Reshaping a minibinder against an algal cystatin domain

The starting design is a 94-residue minibinder that lays its third strand along a strand of its target, a cystatin domain-containing protein from Emiliania huxleyi. All the structures and binding outcomes here come from computational prediction, and none has been measured.

Target sequence: MPGGLRSLDPADARLAEVVAEVYQTQALERATQASGRNGMLTSRPTVVEAASQVVAGTNYFVKLRLASGEYAHARIYDHFGSVTLTAVQVAKSEADPLKYF

Starting binder: QLNSIDVTAIIERNKGNSPETIAAAIRRALREHGLPNARVIIIGRVRSDDDDDDDDDDGDERWQSVIIVFDNPDGSETFRFFRFRRRAPSSSSQ

Predicted complex (target, then binder):
Amino acid sequence: MPGGLRSLDPADARLAEVVAEVYQTQALERATQASGRNGMLTSRPTVVEAASQVVAGTNYFVKLRLASGEYAHARIYDHFGSVTLTAVQVAKSEADPLKYF
Amino acid sequence: QLNSIDVTAIIERNKGNSPETIAAAIRRALREHGLPNARVIIIGRVRSDDDDDDDDDDGDERWQSVIIVFDNPDGSETFRFFRFRRRAPSSSSQ
Repeated sequence: MPGGLRSLDPADARLAEVVAEVYQTQALERATQASGRNGMLTSRPTVVEAASQVVAGTNYFVKLRLASGEYAHARIYDHFGSVTLTAVQVAKSEADPLKYF
Repeated sequence: QLNSIDVTAIIERNKGNSPETIAAAIRRALREHGLPNARVIIIGRVRSDDDDDDDDDDGDERWQSVIIVFDNPDGSETFRFFRFRRRAPSSSSQ
């Protein structure tokens, strides 16, 4: 049942910490640079939609509005406080639904 | 497709091989699983062949990331990240 995403409040406190960490460590910046995009993250991105999946820990799936105004979806694994950016989708639009990836 | 490939196992099976060999093994698995156009990018600081400055403070720079990139049908791109700790291919006898 891998499609068991639960909707999550974009303002969730733990999610905010998780997103802040992948921003502050520059993991998101490096991921967007791998796509050939620069200058997208001059400030912390805004979470506009989120979902979670319980595993051994939590997988977060988030729709982010980046400082550039572009959208990305990110998958972030929180293993009991250890936070890893595991996937990013770039060139998303505001309307693209947040899905498991 | 990508979720059906144990990329971590491929990396572990090729531990000690060059990044190019690891990338080739991953590309082969991607092709066999229906992702022939996916790109494999290895990122990480491997100091140039200065030959064994076994100095200090290499911990973070010995991490390498494998990025697998593929286009989605809707025109977006997905980037998946795998990180592994790598020792340079060793002379083996120590």

The binder's Glu77, Phe79 and Phe81 make backbone hydrogen bonds with the target's Val90, Val88 and Thr86, respectively. Both phenylalanines also reach a target helix, around Ala31, Ala34 and Ser35, while the binder's Asp74 forms a salt bridge with the target's Lys92. Each candidate makes one or more substitutions in the running best, initially this design, and is compared with it.

Q: The binder's Phe81 packs against the target's Ala31 and the stretch from Leu85 to Val88. What does Phe81His do?

A: Computed binding goes down, and the model cannot place the binder with confidence. Histidine keeps a ring but is more polar, probably a poor match for this largely nonpolar patch.

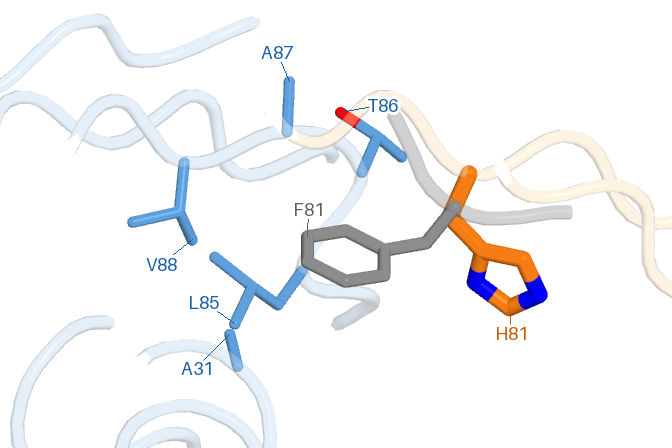
Phe81His beside the target's Ala31 and Leu85 to Val88, with the old side chain gray, the new one orange and target residues blue. Here and below, any dashes link polar atoms that lie close in one sampled model; a bond that most other predictions lack is treated as absent in the text.

Q: The binder's Glu77 pairs with the target's Val90, and its Arg80 rests on the target's Ala87, near the like charge of Arg75. How do Glu77Asp and Arg80Gly fare together?

A: Predicted binding is weaker, with no reliable pose. Aspartate and glycine both favor strands less than the residues they replace, so either could loosen the pairing.

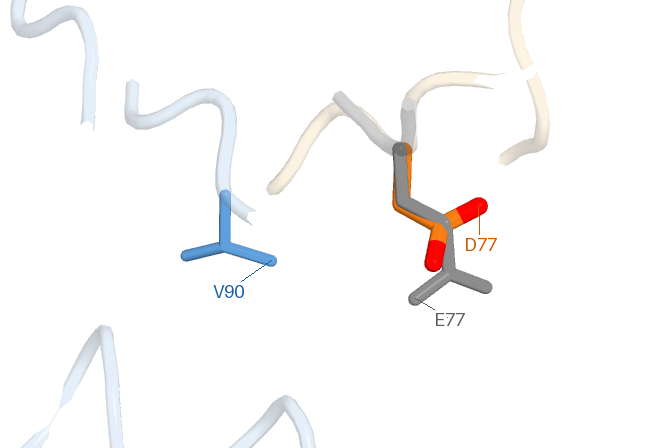
Glu77Asp with the target's Val90.

Q: Asn72, on the binder's second strand, only grazes the target's Gln89. What happens with Asn72Arg?

A: It is expected to hurt, and the binder's placement becomes uncertain. So faint an original contact does little to explain the result.

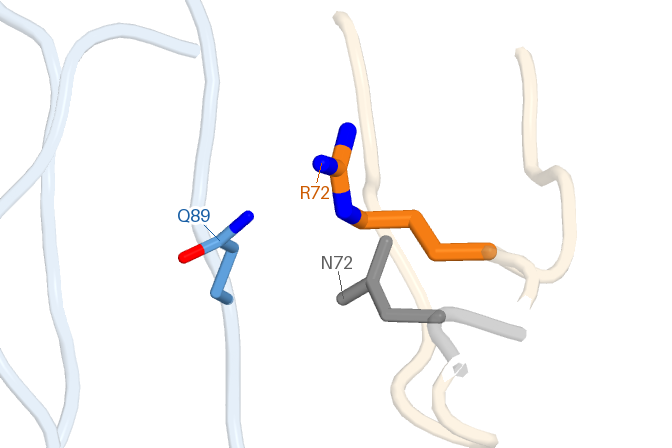
Asn72Arg near the target's Gln89.

Q: The binder's Thr78 packs against the target's Gln89 and hydrogen-bonds to it. What is the effect of Thr78Val?

A: Predicted binding is reduced, and no dependable pose emerges. Valine has nearly the shape of threonine but lacks its hydroxyl, which suggests that the polar contact matters.

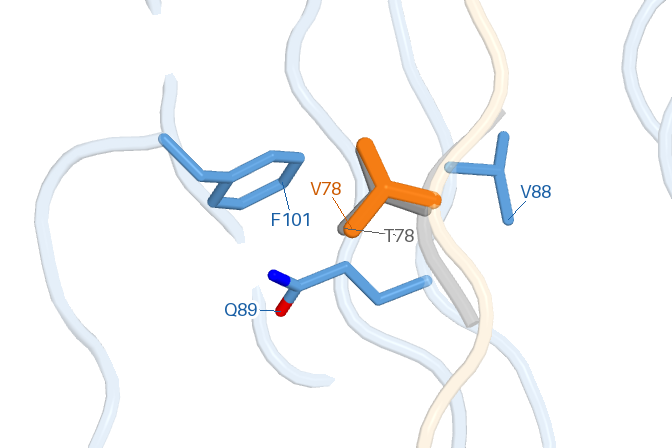
Thr78Val with the target's Val88, Gln89 and Phe101.

Q: What about Arg80Leu with Phe81Thr, replacing the binder residues that lie over the target's Ala87 and its neighbors?

A: The pair is computed to be unfavorable, and the complex is poorly defined. Leucine removes a charge repulsion, but threonine may cover too little of the nonpolar patch. Their effects cannot be separated here.

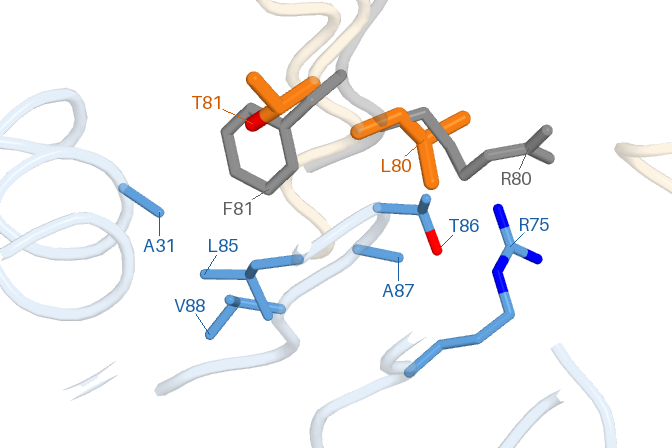
Phe81Thr and Arg80Leu among the target's Ala31, Arg75 and Leu85 to Val88.

Q: How does Thr78Gly, at the binder position that hydrogen-bonds to the target's Gln89, compare with the starting design?

A: Computed binding drops, again without a trustworthy pose. Glycine, like valine, has no hydroxyl to offer, and it probably makes the strand more flexible too.

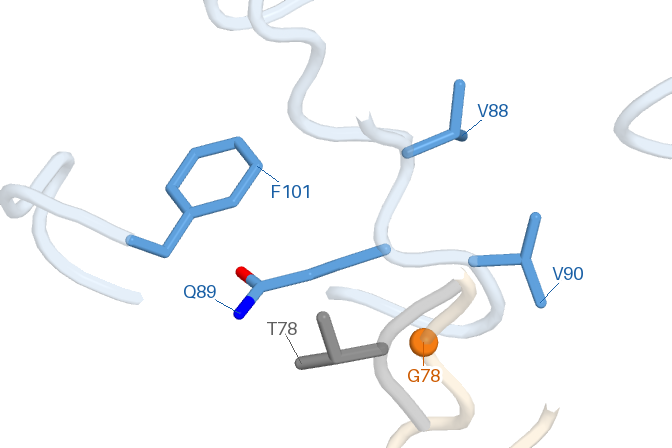
Thr78Gly beside the target's Val88, Gln89, Val90 and Phe101.

Q: The binder's Glu77 pairs with the target's Val90, while its Phe79 packs on the target's Ala34, Ser35 and Val90. What comes of Glu77Gln with Phe79Val?

A: Predicted binding is much stronger, and this candidate becomes the running best. Both positions keep their backbone hydrogen bonds. Gln77 adds a hydrogen bond to the target's Arg37, and Val79 packs on the target's Ala31. Elsewhere, the binder's Arg39 now hydrogen-bonds to the backbone of the target's Ala34 and the binder's Val69 packs on that alanine, although Phe81 loses its packing on the target's Val88. The smaller valine plausibly lets the binder's sheet settle against the helix, but this candidate alone cannot divide the credit.

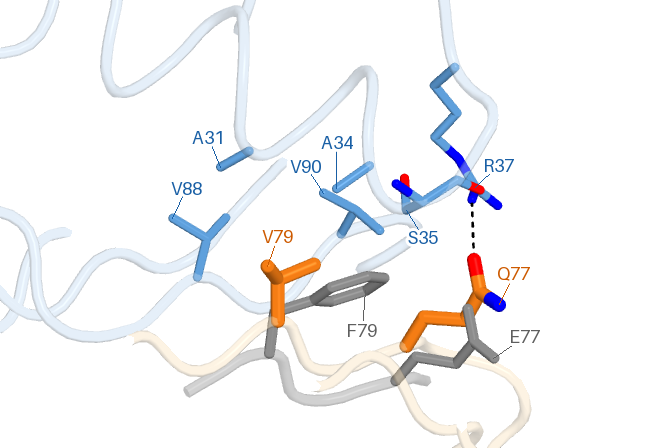
Phe79Val and Glu77Gln with the target's Ala31, Ala34, Ser35, Arg37, Val88 and Val90.

Q: The binder's Ser76 now brushes the target's Val90, Ala91 and Lys92, and its Val79 sits on the target's Ala31. Where do Ser76Ala and Val79Tyr lead?

A: Computed binding goes down sharply, leaving no credible pose. Tyrosine may crowd the space beside the helix, though the lost serine hydroxyl could also contribute.

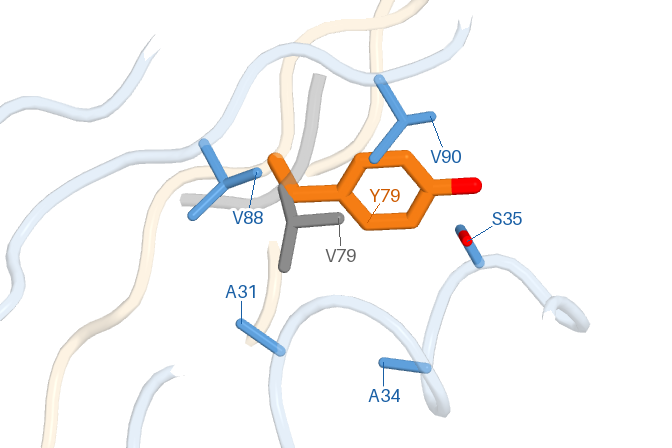
Val79Tyr facing the target's Ala31, Ala34, Ser35, Val88 and Val90.

Q: The binder's Ile67 lightly touches the target's Ala34, Ser76 skims the target's Val90 to Lys92, and Arg80 rests on the target's Ala87. What do Ile67Val, Ser76Val and Arg80His do?

A: Together they are expected to hurt badly, and the binder's position is unresolved. These modest contacts do not reveal which substitution is responsible.

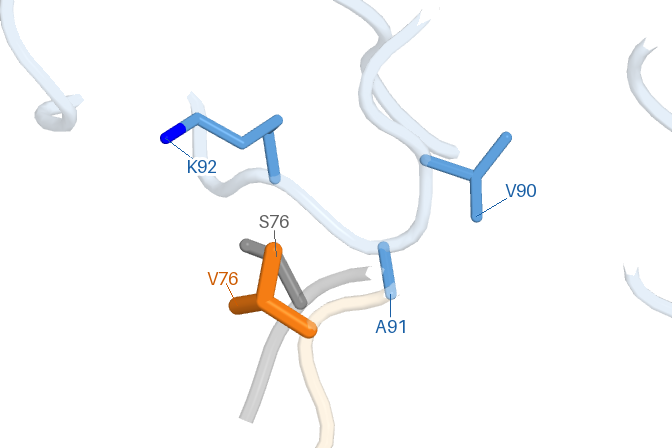
Ser76Val near the target's Val90, Ala91 and Lys92.

Q: What does Ile67Phe do alone, at the binder position that just reaches the target's Ala34?

A: Predicted binding is weaker. The ring does pack on Ala34, so the contacts leave the decline unexplained. Fuller contact need not mean a better overall fit.

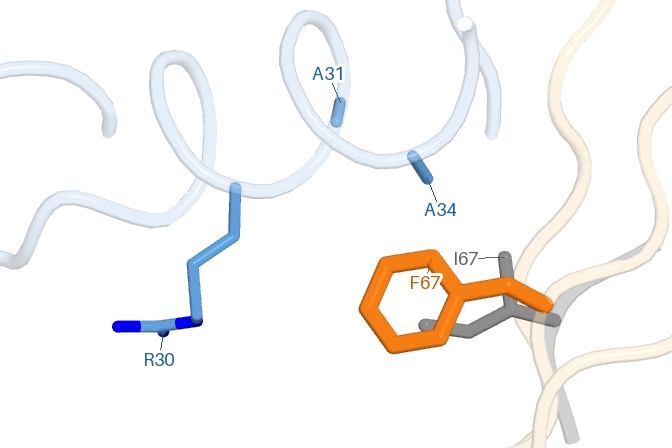
Ile67Phe beside the target's Arg30, Ala31 and Ala34.

Q: The binder's Ser76 lies by the target's Lys92, Gln77 hydrogen-bonds to the target's Arg37, and Arg80 packs on the target's Ala87. How do Ser76Tyr, Gln77Asp and Arg80Met fare?

A: The combination is computed to be highly unfavorable, with no convincing placement. Aspartate may be too short to reach Arg37, or tyrosine too bulky for its site, but no substitution is isolated.

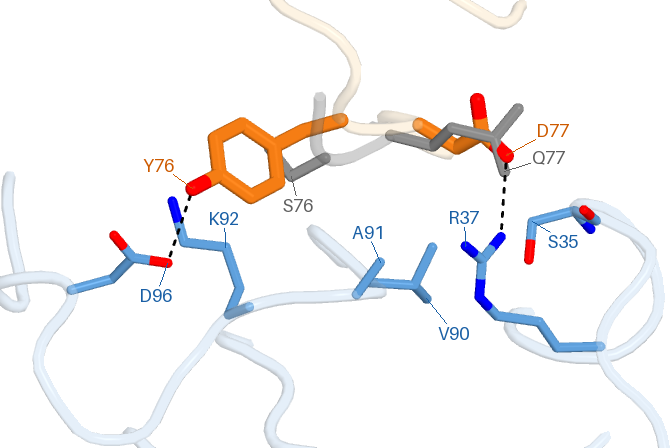
Gln77Asp and Ser76Tyr with the target's Ser35, Arg37, Val90 to Lys92 and Asp96.

Q: The binder's Phe81 still covers the target's Ala31, Leu85, Thr86 and Ala87. What is the result of Phe81Leu?

A: Predicted binding is improved, and Leu81 joins the running best. It keeps the backbone hydrogen bond to Thr86 and the packing on Leu85 to Ala87, but loses the packing on Ala31. Leucine is smaller yet, unlike histidine, fully nonpolar, so it may fit more easily while still suiting the patch.

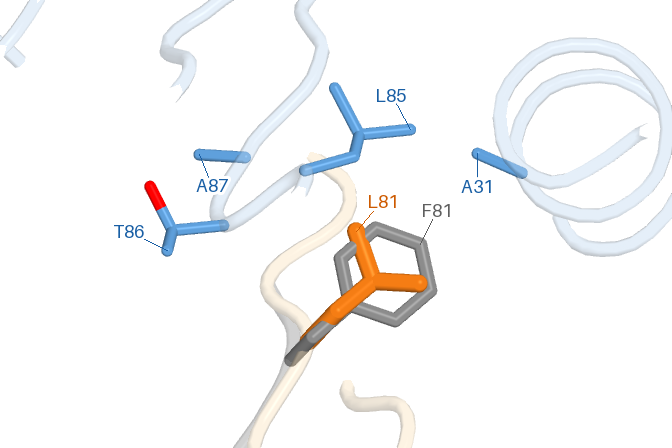
Phe81Leu against the target's Ala31, Leu85, Thr86 and Ala87.

Q: Gly59, in a binder loop, has no lasting target contact, while Gln77 hydrogen-bonds to the target's Arg37. What follows from Gly59Ala with Gln77Glu?

A: Predicted binding is essentially unchanged, so the running best stays. Ala59 makes no steady contact either, and Glu77 forms a salt bridge with Arg37. A long polar side chain, neutral or acidic, appears to serve here, which hints that Phe79Val drove the earlier gain.

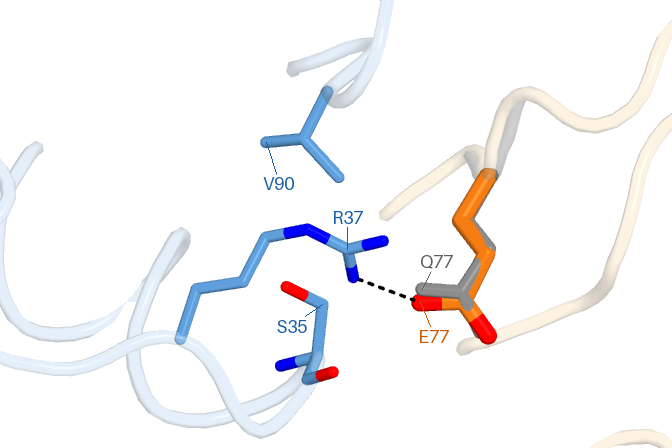
Gln77Glu with the target's Ser35, Arg37 and Val90.

Q: What does Gly59Pro do at that same loop position, away from the interface?

A: Computed binding stays about level, and the substitution is not kept. Proline also stays off the target. The binder's Ile67 gains packing on the target's Ala34 while its Val69 loses packing on the target's Ser35, changes that may offset each other.

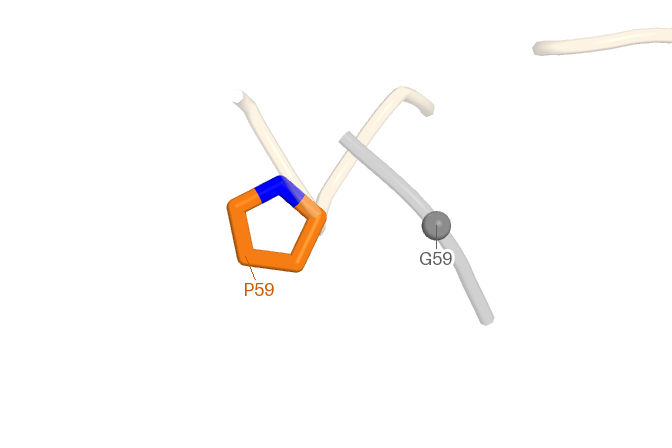
Gly59Pro, with the old binder laid onto the new pose and no target residue close enough to draw.

Q: The binder's Asp74 forms a salt bridge with the target's Lys92, and its Val79 and Leu81 pack on the target's Ala31 and Leu85 to Ala87, respectively. What happens with Asp74Ser, Val79Phe and Leu81Thr?

A: Predicted binding is far weaker, and the model settles on no clear pose. Losing the salt bridge, adding bulk by the helix and shrinking a nonpolar side chain could each play a part.

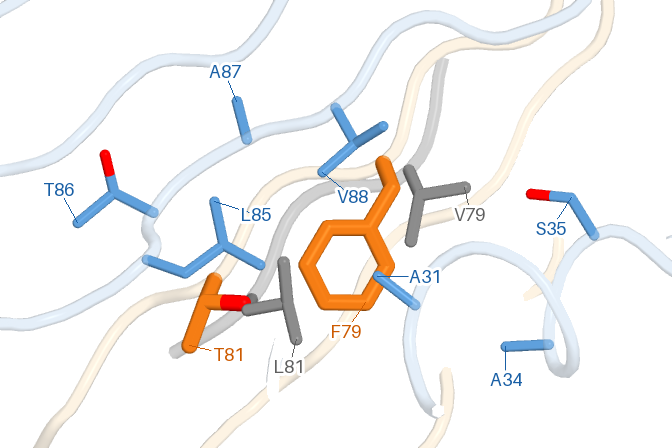
Val79Phe and Leu81Thr with the target's Ala31, Ala34, Ser35 and Leu85 to Val88.

Q: The binder's Ile67 grazes the target's Ala34, Thr78 hydrogen-bonds to the target's Gln89, and Leu81 covers the target's Leu85 to Ala87. How do Ile67Leu, Thr78Ile and Leu81Trp perform?

A: Computed binding falls steeply, and the pose is unreliable. Isoleucine removes the hydroxyl at 78, as valine and glycine did, and tryptophan may be too large at 81, though neither can be singled out.

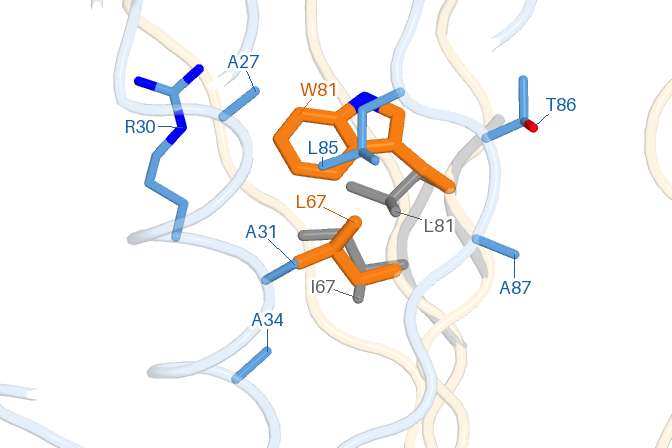
Leu81Trp and Ile67Leu near the target's Ala27, Arg30, Ala31, Ala34 and Leu85 to Ala87.

Q: The binder's Val79 packs on the target's Ala31 and pairs with its Val88. What does Val79Phe do by itself?

A: Predicted binding is greatly reduced. The ring keeps the backbone pairing and packs on the target's Ser35, Val88 and Val90. However, the binder's Arg39 loses its hydrogen bond to the target's Ala34, and the binder's Val69 comes off Ala34 and Ser35. This isolates position 79 and suggests that a ring there props the binder's other strands away from the helix.

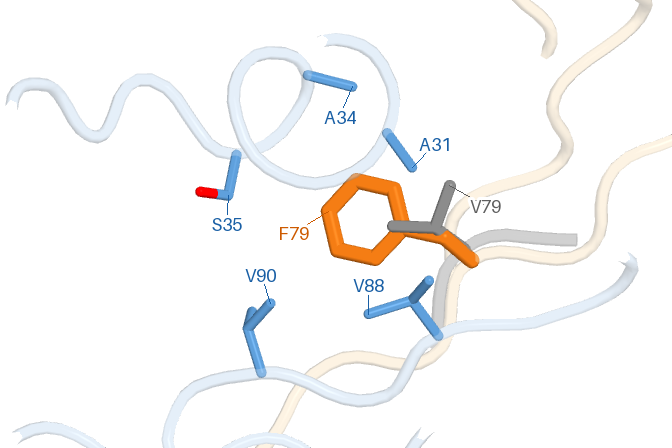
Val79Phe among the target's Ala31, Ala34, Ser35, Val88 and Val90.

Q: Ile43, on the binder's first strand, makes no steady target contact, Ile67 brushes the target's Ala34, and Arg80 lies on the target's Ala87 near its Arg75. What do Ile43Glu, Ile67Phe and Arg80Glu do together?

A: Computed binding goes up, making this the running best. Glu80 forms a salt bridge with the target's Arg75, Phe67 packs on the target's Arg30, Ala31 and Ala34, and Glu43 just reaches Arg30. Turning repulsion into attraction is a plausible reason, but no substitution is isolated. Ile67Phe was unfavorable alone in the design that still had Phe81, so its value may depend on its neighbors.

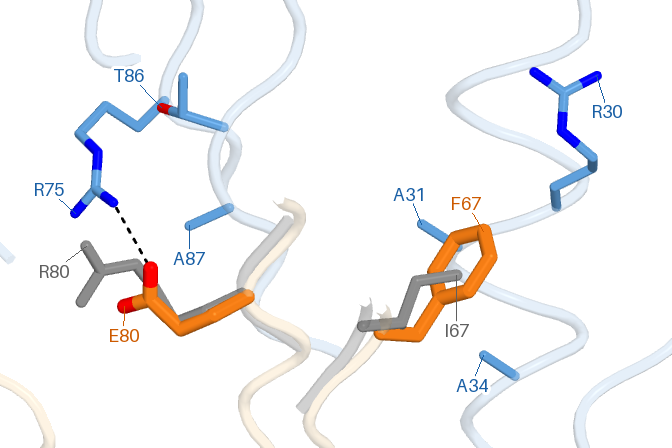
Arg80Glu and Ile67Phe with the target's Arg30, Ala31, Ala34, Arg75, Thr86 and Ala87.

That candidate is the overall best, carrying Ile43Glu, Ile67Phe, Glu77Gln, Phe79Val, Arg80Glu and Phe81Leu. Its interface is modelled with confidence, and its predicted binding is much stronger than the starting design's.

Final binder: QLNSIDVTAIIERNKGNSPETIAAAIRRALREHGLPNARVIIEGRVRSDDDDDDDDDDGDERWQSVFIVFDNPDGSQTVELFRFRRRAPSSSSQ

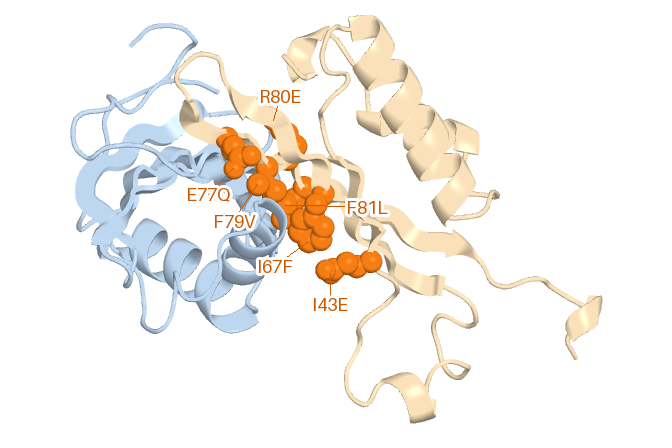
The whole final complex, with the target pale blue, the binder pale orange and side chains that differ from the start shown as orange spheres.

The predictions favor a binder strand whose positions 77, 79 and 81 pair with the target's Val90, Val88 and Thr86, with compact nonpolar side chains facing the helix. Valine at 79 has the clearest support, apparently leaving room for the binder's Arg39 and Val69 to reach the target's Ala34. Leucine suits 81. The binder's Ile41 and Phe67 also cover the helix in the final model, though the evidence for phenylalanine is mixed.

Around that core, the predictions favor polar partners: threonine at 78 for the target's Gln89, and glutamine or glutamate at 77 for its Arg37. Acidic residues at 74 and 80 meet the target's Lys92 and Arg75, although neither is tested alone. They argue against an aromatic ring at 79, histidine at 81, arginine at 72 and losing the hydroxyl at 78, while the substitutions tried at loop position 59 make little difference.